The binder covers a patch of mixed character on a DUF1801 domain-containing protein from Pseudomonadota. A helix forms one side of it, strands supply hydrophobic side chains, and the surrounding loops offer tyrosines, charged groups and exposed backbone.

The target sequence is: MAAKSIEHWLEDIRLLNEEGHSLAVALRALLQRQFQPLEEEIKYGGLLFASGPHFCGVFVYRQHVSLEFGHGAAIADALGLLEGSGKLRRHLKLRSLDDIASKQVAHYLALGLAAAQSAEGPP

The starting design, a 93-residue minibinder, is: QLSRAERARLLRVLLRLFARRFLRKIEREDPEVFDDDDPWAFRELMFETFREVAKEQGVDEEEYEPLFSSFALLIWLIGDTAEEEIEAIRALA

Folding the sequences together gives this model.
């Protein structure tokens, strides 16, 4: 059921936004490579990821993909690339595959997980 | 399990109820909800409104969440601004 939902989500994107599809696929592959265990689910219109806690989500829009961090405000953002002004959320806007490297996505994914783990509290 | 026709009928009912309620909420919202550079408050209002309507219709999360996610994705793939999204939603009411 969850796997079929992700396949339907990706197919809808492929039909309507080829570049957004390429980004979503690339981000998913990066996340699957970088984190074990990794859980995935479609929710709120995007693809959410957990490794223990939920820590990020991929949302596809007409002109960009947003990588959302629910605990992004707790990230010590030395590079200053995170966007958003909400109390908790921050995001990276991606417009091409090159942005995955140029906006340090792997770095922010690790920080996003650490922030989510700290929000769950120490064991 | 709902048939394809039953699911389509359910979705049409939910979208109409959602559109009417969402548009009323939007009329009373603070202008900051319409920040196209950071539209999360607007997007959360969409989700909350759809959830409210679905629960009132006796539809649990396992049924309404996939319906909402499909609807929201399509809205976001055809509209770039809150205004464009609102116009698409107005057509459902």
């Amino acid at each position: 059921m969850a796997a079929k939902s992700i396949e339907h989500w990706l197919e809808d994107i492929r039909l309507l936004n080829e570049e957004g599809h390429s980004l979503a696929v690339a981000l998913r592959a990066l996340l699957q490579r970088q984190f074990q265990p990794l859980e995935e689910e479609i929710k709120y219109g995007g693809l959410l990821f957990a490794s223990g806690p939920h820590f990020c989500g991929v949302f596809v829009y007409r002109q960009h993909v947003s990588l959302e961090f629910g605990h992004g405000a707790a990230i010590a953002d030395a590079l200053g690339l995170l966007e958003g002004s909400g109390k908790l959320r921050r995001h990276l806007k991606l417009r091409s595959l090159d942005d995955i490297a140029s906006k340090q996505v792997a770095h922010y994914l690790a920080l996003g997980l650490a922030a989510a783990q700290s929000a769950e509290g120490p064991p | 399990q709902l048939s394809r026709a039953e699911r389509a009928r359910l979705l049409r009912v939910l979208l109409r109820l959602f559109a009417r309620r969402f548009l009323r909420k939007i009329e009373r919202e603070d202008p900051e909800v319409f920040d196209d550079d950071d539209p999360w408050a607007f997007r959360e209002l969409m989700f909350e409104t759809f959830r409210e309507v679905a629960k009132e219709q006796g539809v649990d999360e396992e049924e309404y969440e996939p319906l909402f996610s499909s609807f929201a994705l399509l809205i976001w793939l055809i509209g770039d601004t809150a205004e464009e999204e609102i116009e698409a939603i107005r057509a459902l009411a």

Every structure here, and every gain, loss or tie, is a computational estimate rather than a measurement.

At the start, the binder's third helix lies against target Y44, F59 and Y61. Its fourth runs past target W9, I13 and L16 and ends beside R62. Each variant is compared with the parent, meaning the best design so far, and all edits are to the binder.

Binder D38 hydrogen-bonds to the backbone of target S85, R43 packs and hydrogen-bonds with target Y61, and F68 rests on target Y44. Before D38Y, R43K and F68L go on the order sheet, do they hurt binding? Yes, predicted binding suffers badly. The variant finds no reliable placement on the target, so there are no new contacts to read. Each edit alters a contacting residue, and the blame cannot be divided.

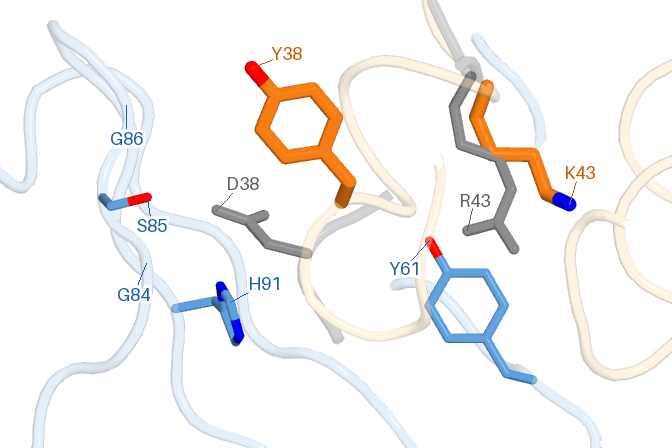
D38Y and R43K, laid onto the parent's pose near target Y61 and S85, with old side chains gray, new ones orange and target residues blue. Throughout, dashed lines are the polar contacts of just the one model drawn; the description keeps to bonds found in a majority of the models.

Binder P39, in a loop, makes no lasting contact, while S69 hydrogen-bonds to the backbone of target Y44 and G45. Do P39K and S69R reduce affinity? Yes, predicted affinity falls sharply. K39 packs on target Y61, and R69 reaches target H8 and D12, but the binder shifts and loses contacts with target S85 and K43. A long arginine may not fit where serine sat close to the backbone.

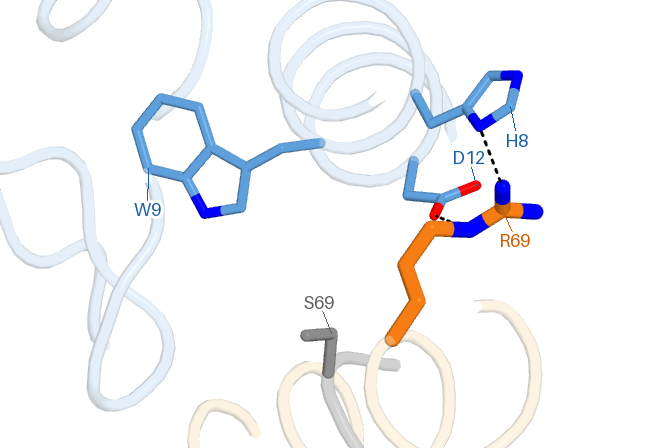
S69R near target H8, W9 and D12, with the parent laid onto the new pose.

Is a variant pairing P39K with L73V better, worse or the same, given that binder L73 packs on target W9 and I13? Better, by prediction, and it becomes the parent. K39 again lies on target Y61, and V73 now touches target G45. The shorter valine may let the fourth helix settle differently, though this pair cannot apportion credit. It does make S69R the likelier culprit in the previous variant.

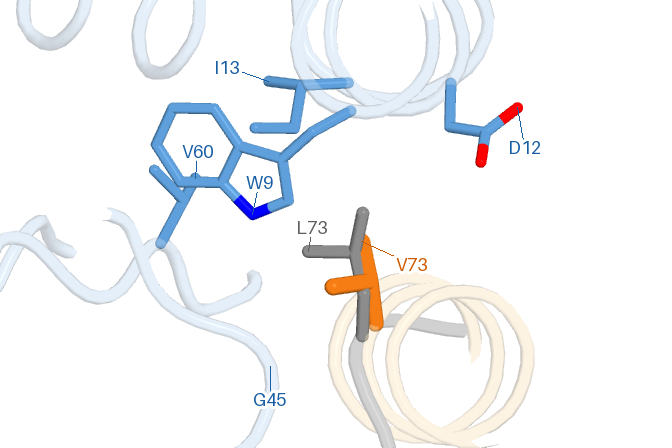
L73V among target W9, I13 and G45.

Binder W40 leans on target R89, and L77 sits among target I13, L16, N17, V60 and Y61. Do W40Q and L77Y hurt binding? No, the modelled effect is essentially neutral, and the parent stays. Q40 still touches R89, while Y77 packs on L16 and N17 and hydrogen-bonds to the L16 backbone. That bond may offset the lost hydrophobic packing.

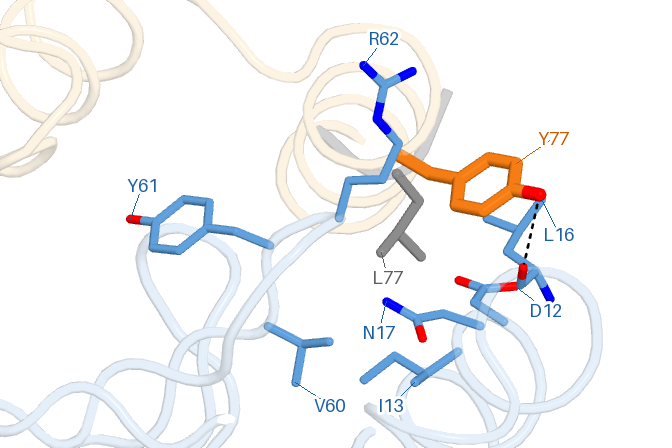
L77Y beside target I13, L16, N17 and V60.

Besides W40 on target R89, the parent has E65 bonded to the backbone of target Y44, and the backbone of I78 bonded to target R62. Do W40M, E65L and I78A reduce affinity? Yes, computed affinity drops steeply. M40 packs on target Y44, F59 and R89, and A78 keeps its bond, but L65 holds on to nothing. Binder S69 and W76 also lose hydrogen bonds. Any of the edits could be responsible.

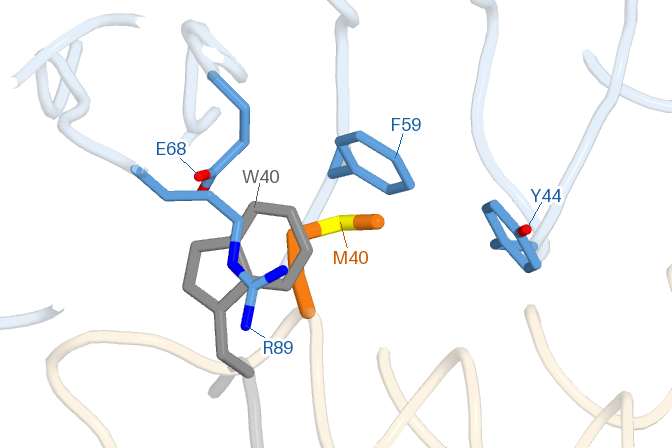
W40M near target Y44, F59 and R89.

Binder R43 now packs on target F59, hydrogen-bonds to Y61 and forms a salt bridge with E68, while binder S70 only grazes target D12. How does a variant with R43Y and S70D compare? It is predicted to be much worse. Neither new residue makes a stable contact. Tyrosine cannot supply arginine's charge, and an aspartate near D12 probably adds repulsion.

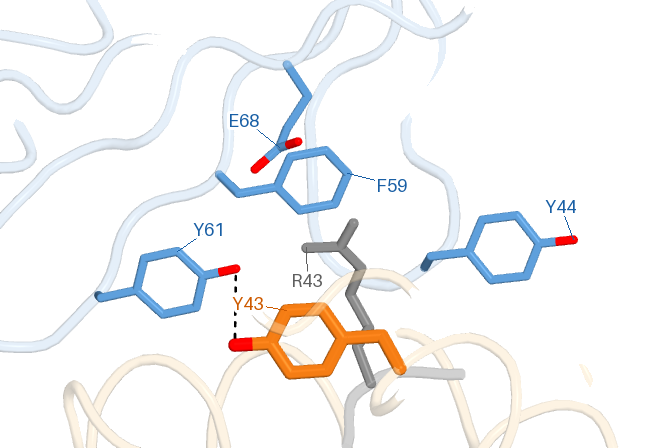
R43Y near target F59, Y61 and E68.

Does W40M alone, replacing the tryptophan that rests on target R89, hurt binding? No, it is essentially neutral in the prediction, so the parent is unchanged. M40 packs on target R89 and E68. A flexible side chain seems able to stand in for the ring, which moves suspicion in the W40M, E65L and I78A variant toward the other edits.

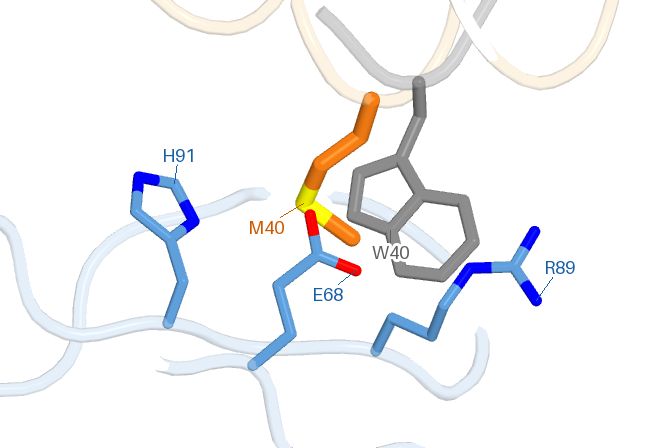
W40M beside target E68 and R89.

Does R43Q, at the arginine that meets target F59, Y61 and E68, reduce affinity? Yes, expected affinity decreases greatly. Glutamine keeps the F59 packing and the Y61 hydrogen bond, and even adds a bond to the target Y44 backbone, but the salt bridge is gone. In this parent, arginine's charge or reach appears to be worth more than an extra neutral hydrogen bond.

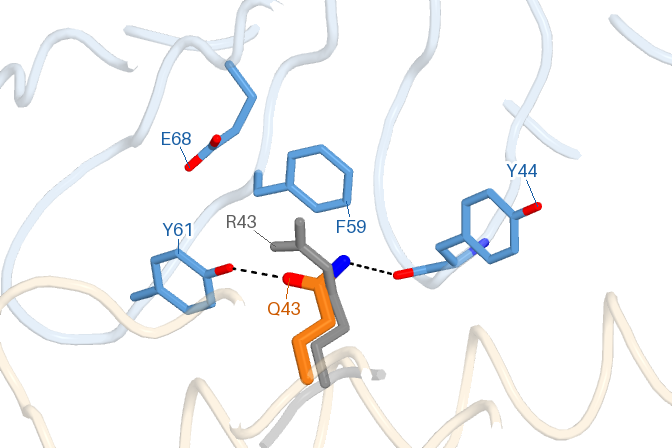
R43Q among target Y44, F59, Y61 and E68.

Binder L74 just brushes target L16. Is the L74V variant better, worse or the same? About the same, as modelled, and it is not carried forward. V74 packs on L16, and binder S69 gains a bond to the target Y44 backbone. This peripheral position seems content with either hydrophobic side chain.

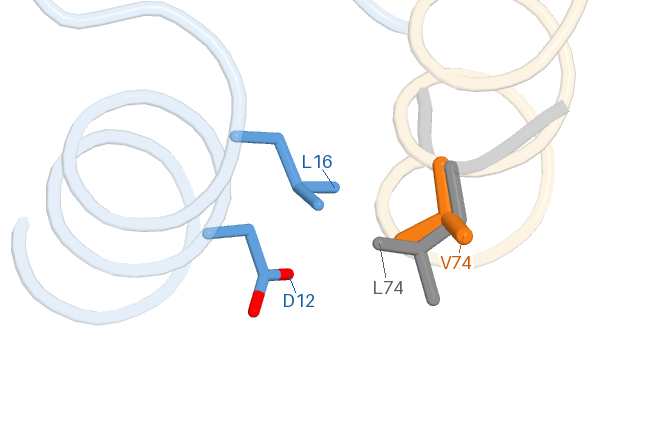
L74V near target D12 and L16.

Binder I78, at the end of the fourth helix, holds target R62 through its backbone. Does I78A alone hurt binding? No, it is predicted to help, and this is the new parent. The backbone bond survives, and binder W40 and E44 gain packing on target Y44, with W40 also reaching F59. Shedding bulk may let the binder seat better.

That leaves E65L as the main suspect in the variant that combined it with W40M and I78A. Yet I78A alone loses the same hydrogen bonds from binder E65, S69 and W76, so those losses do not explain that result.

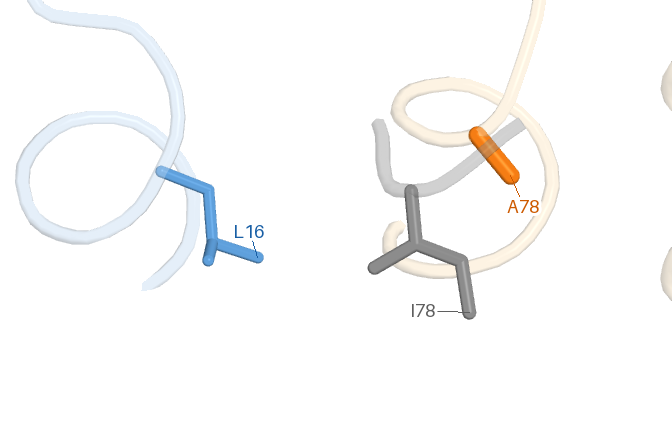
I78A near target L16.

Binder K39 now hydrogen-bonds to target Y61. Does K39P, restoring the original proline, reduce affinity? Yes, predicted affinity plunges. P39 only skims target E68, and the bond to Y61 is lost. This edit isolates the lysine's value, which probably comes from its reach to Y61, its positive charge near E68 or the freedom it gives the loop.

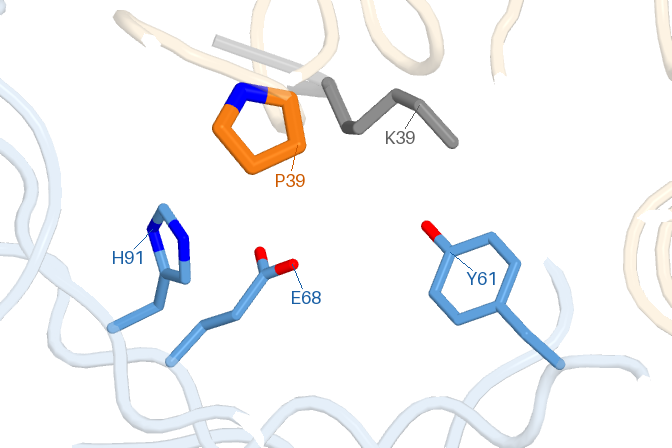
K39P near target Y61, E68 and H91.

Binder A78 touches target R62 only through its backbone. Where does the A78L variant stand against the parent? It is computed to be worse. Leucine keeps that bond and adds packing on target L16, but binder G79 loses its backbone bond to R62, and D80 loses contacts with target R62 and H64. Alanine outperforms both isoleucine and leucine here, suggesting that bulk holds the neighboring loop away from the target.

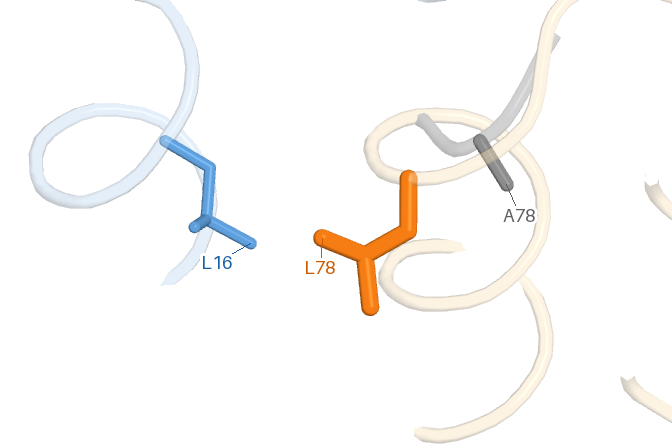
A78L beside target L16.

Binder D38 and E85 lightly touch target R89 and Y61, respectively, while L77 packs on target L16, N17 and V60. Do D38P, L77R and E85L hurt binding? Yes, predicted binding suffers severely, and no dependable pose emerges. Putting a charge in L77's largely hydrophobic site is a plausible cause, since uncharged tyrosine was tolerated, but the other edits may contribute.

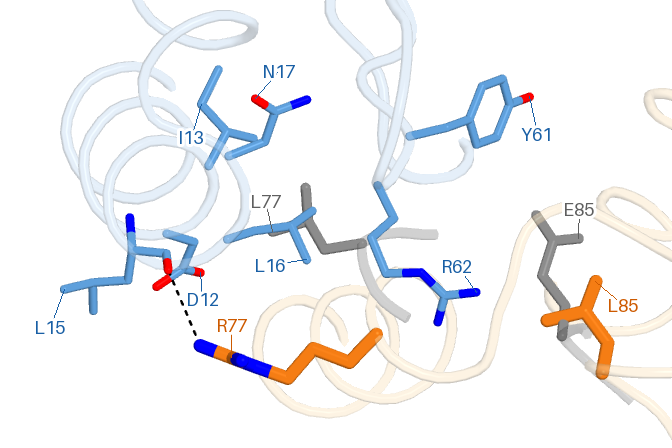
L77R and E85L near target L16, N17, Y61 and R62.

Binder G79, just past the fourth helix, bonds backbone to backbone with target R62. Does G79D reduce affinity? Yes, modelled affinity decreases by a lot. D79 finds a salt bridge with target K93, but in a shifted pose where binder V73 and W76 leave target G45, and L77 leaves L16. The turn probably depends on glycine's small size or its unusual backbone angles.

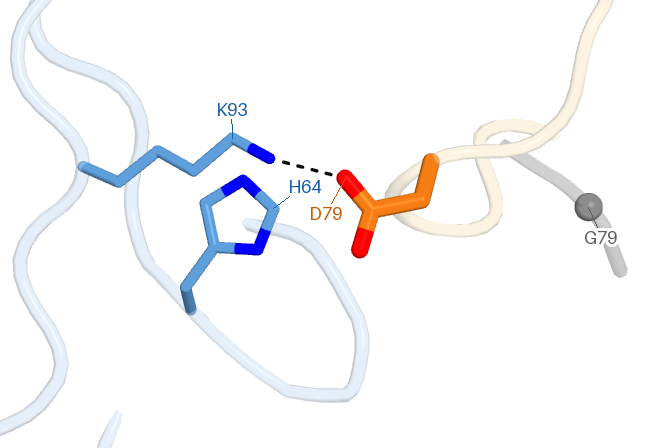
G79D near target H64 and K93, with the parent laid onto the new pose.

Binder R43 contacts target Y44, F59, Y61 and E68, close to the like-charged R89. Binder E44 packs on Y44, and W76 bonds to the Y44 backbone while covering G45 and Y61. Is a variant with R43Y, E44W and W76N better, worse or the same? Far worse, in the prediction. Y43 packs on Y44 and Y61, W44 on Y44, and N76 touches Y61 and bonds to the G45 backbone. Every variant lacking R43 has fared badly, so its loss is a reasonable suspect.

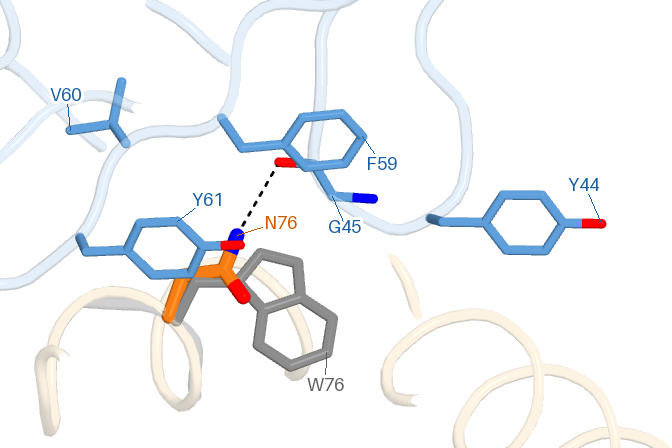
W76N near target Y44, G45 and Y61.

Binder R4, in the first helix, has no steady contact, S70 grazes target D12, and W76 spans target Y44, G45 and Y61. Do R4P, S70R and W76A hurt binding? No, together they are predicted to help, and all are kept. P4 stays off the interface, R70 packs on target H8 and forms a salt bridge with D12, and A76 still touches Y61. Binder D38 gains hydrogen bonds to target Y61, H64 and S66.

The new charge pair and the room left by tryptophan could both matter, but neither is isolated. R43 also loses its salt bridge with target E68, along with its closeness to R89, so that bridge is evidently dispensable in this arrangement.

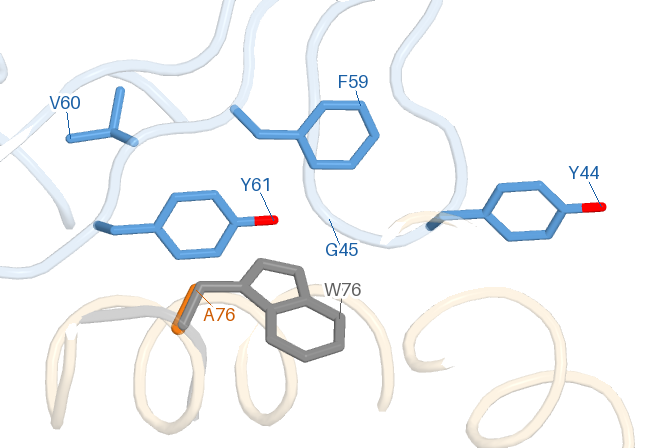
W76A near target Y44, G45 and Y61.

This variant is the best overall, predicted to bind far better than the start and with a confidently modelled interface. It carries R4P, P39K, S70R, L73V, W76A and I78A.

Its sequence is: QLSPAERARLLRVLLRLFARRFLRKIEREDPEVFDDDDKWAFRELMFETFREVAKEQGVDEEEYEPLFSRFAVLIALAGDTAEEEIEAIRALA

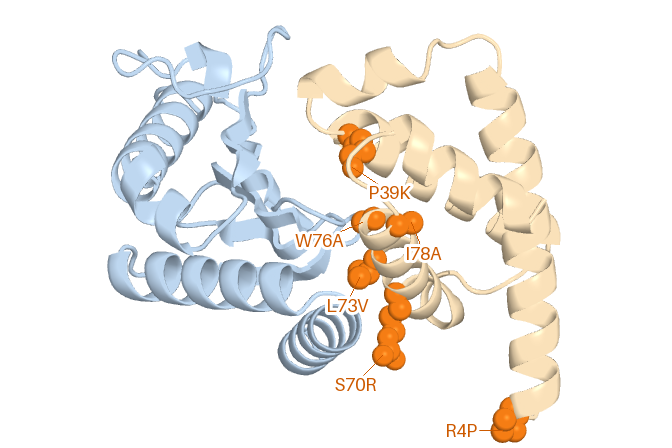
The final complex, with the target pale blue, the binder pale orange and side chains that differ from the start as orange spheres.

The predictions favor a binder that covers target Y44, F59 and Y61 with long or aromatic side chains. Lysine at binder position 39 and arginine at 43 have the firmest support, each from a single edit. Position 40 accepts methionine as well as tryptophan. Against the target helix, the favored design places arginine at 70 to meet D12 and an uncharged, largely hydrophobic residue at 77 to meet L16.

Near target G45 and R62, the predictions lean toward small residues: alanine at 78 and glycine at 79, with valine at 73 and alanine at 76 supported only in combination. These go with a close fit in which binder D80 and E84 pair with R62. The edits to avoid are bulk at 78, aspartate at 79, proline at 39 and replacements for R43, and probably also arginine at 69 or 77, leucine at 65 and aspartate at 70. A new salt bridge brings no predicted benefit in the variants where the whole binder shifts as it forms.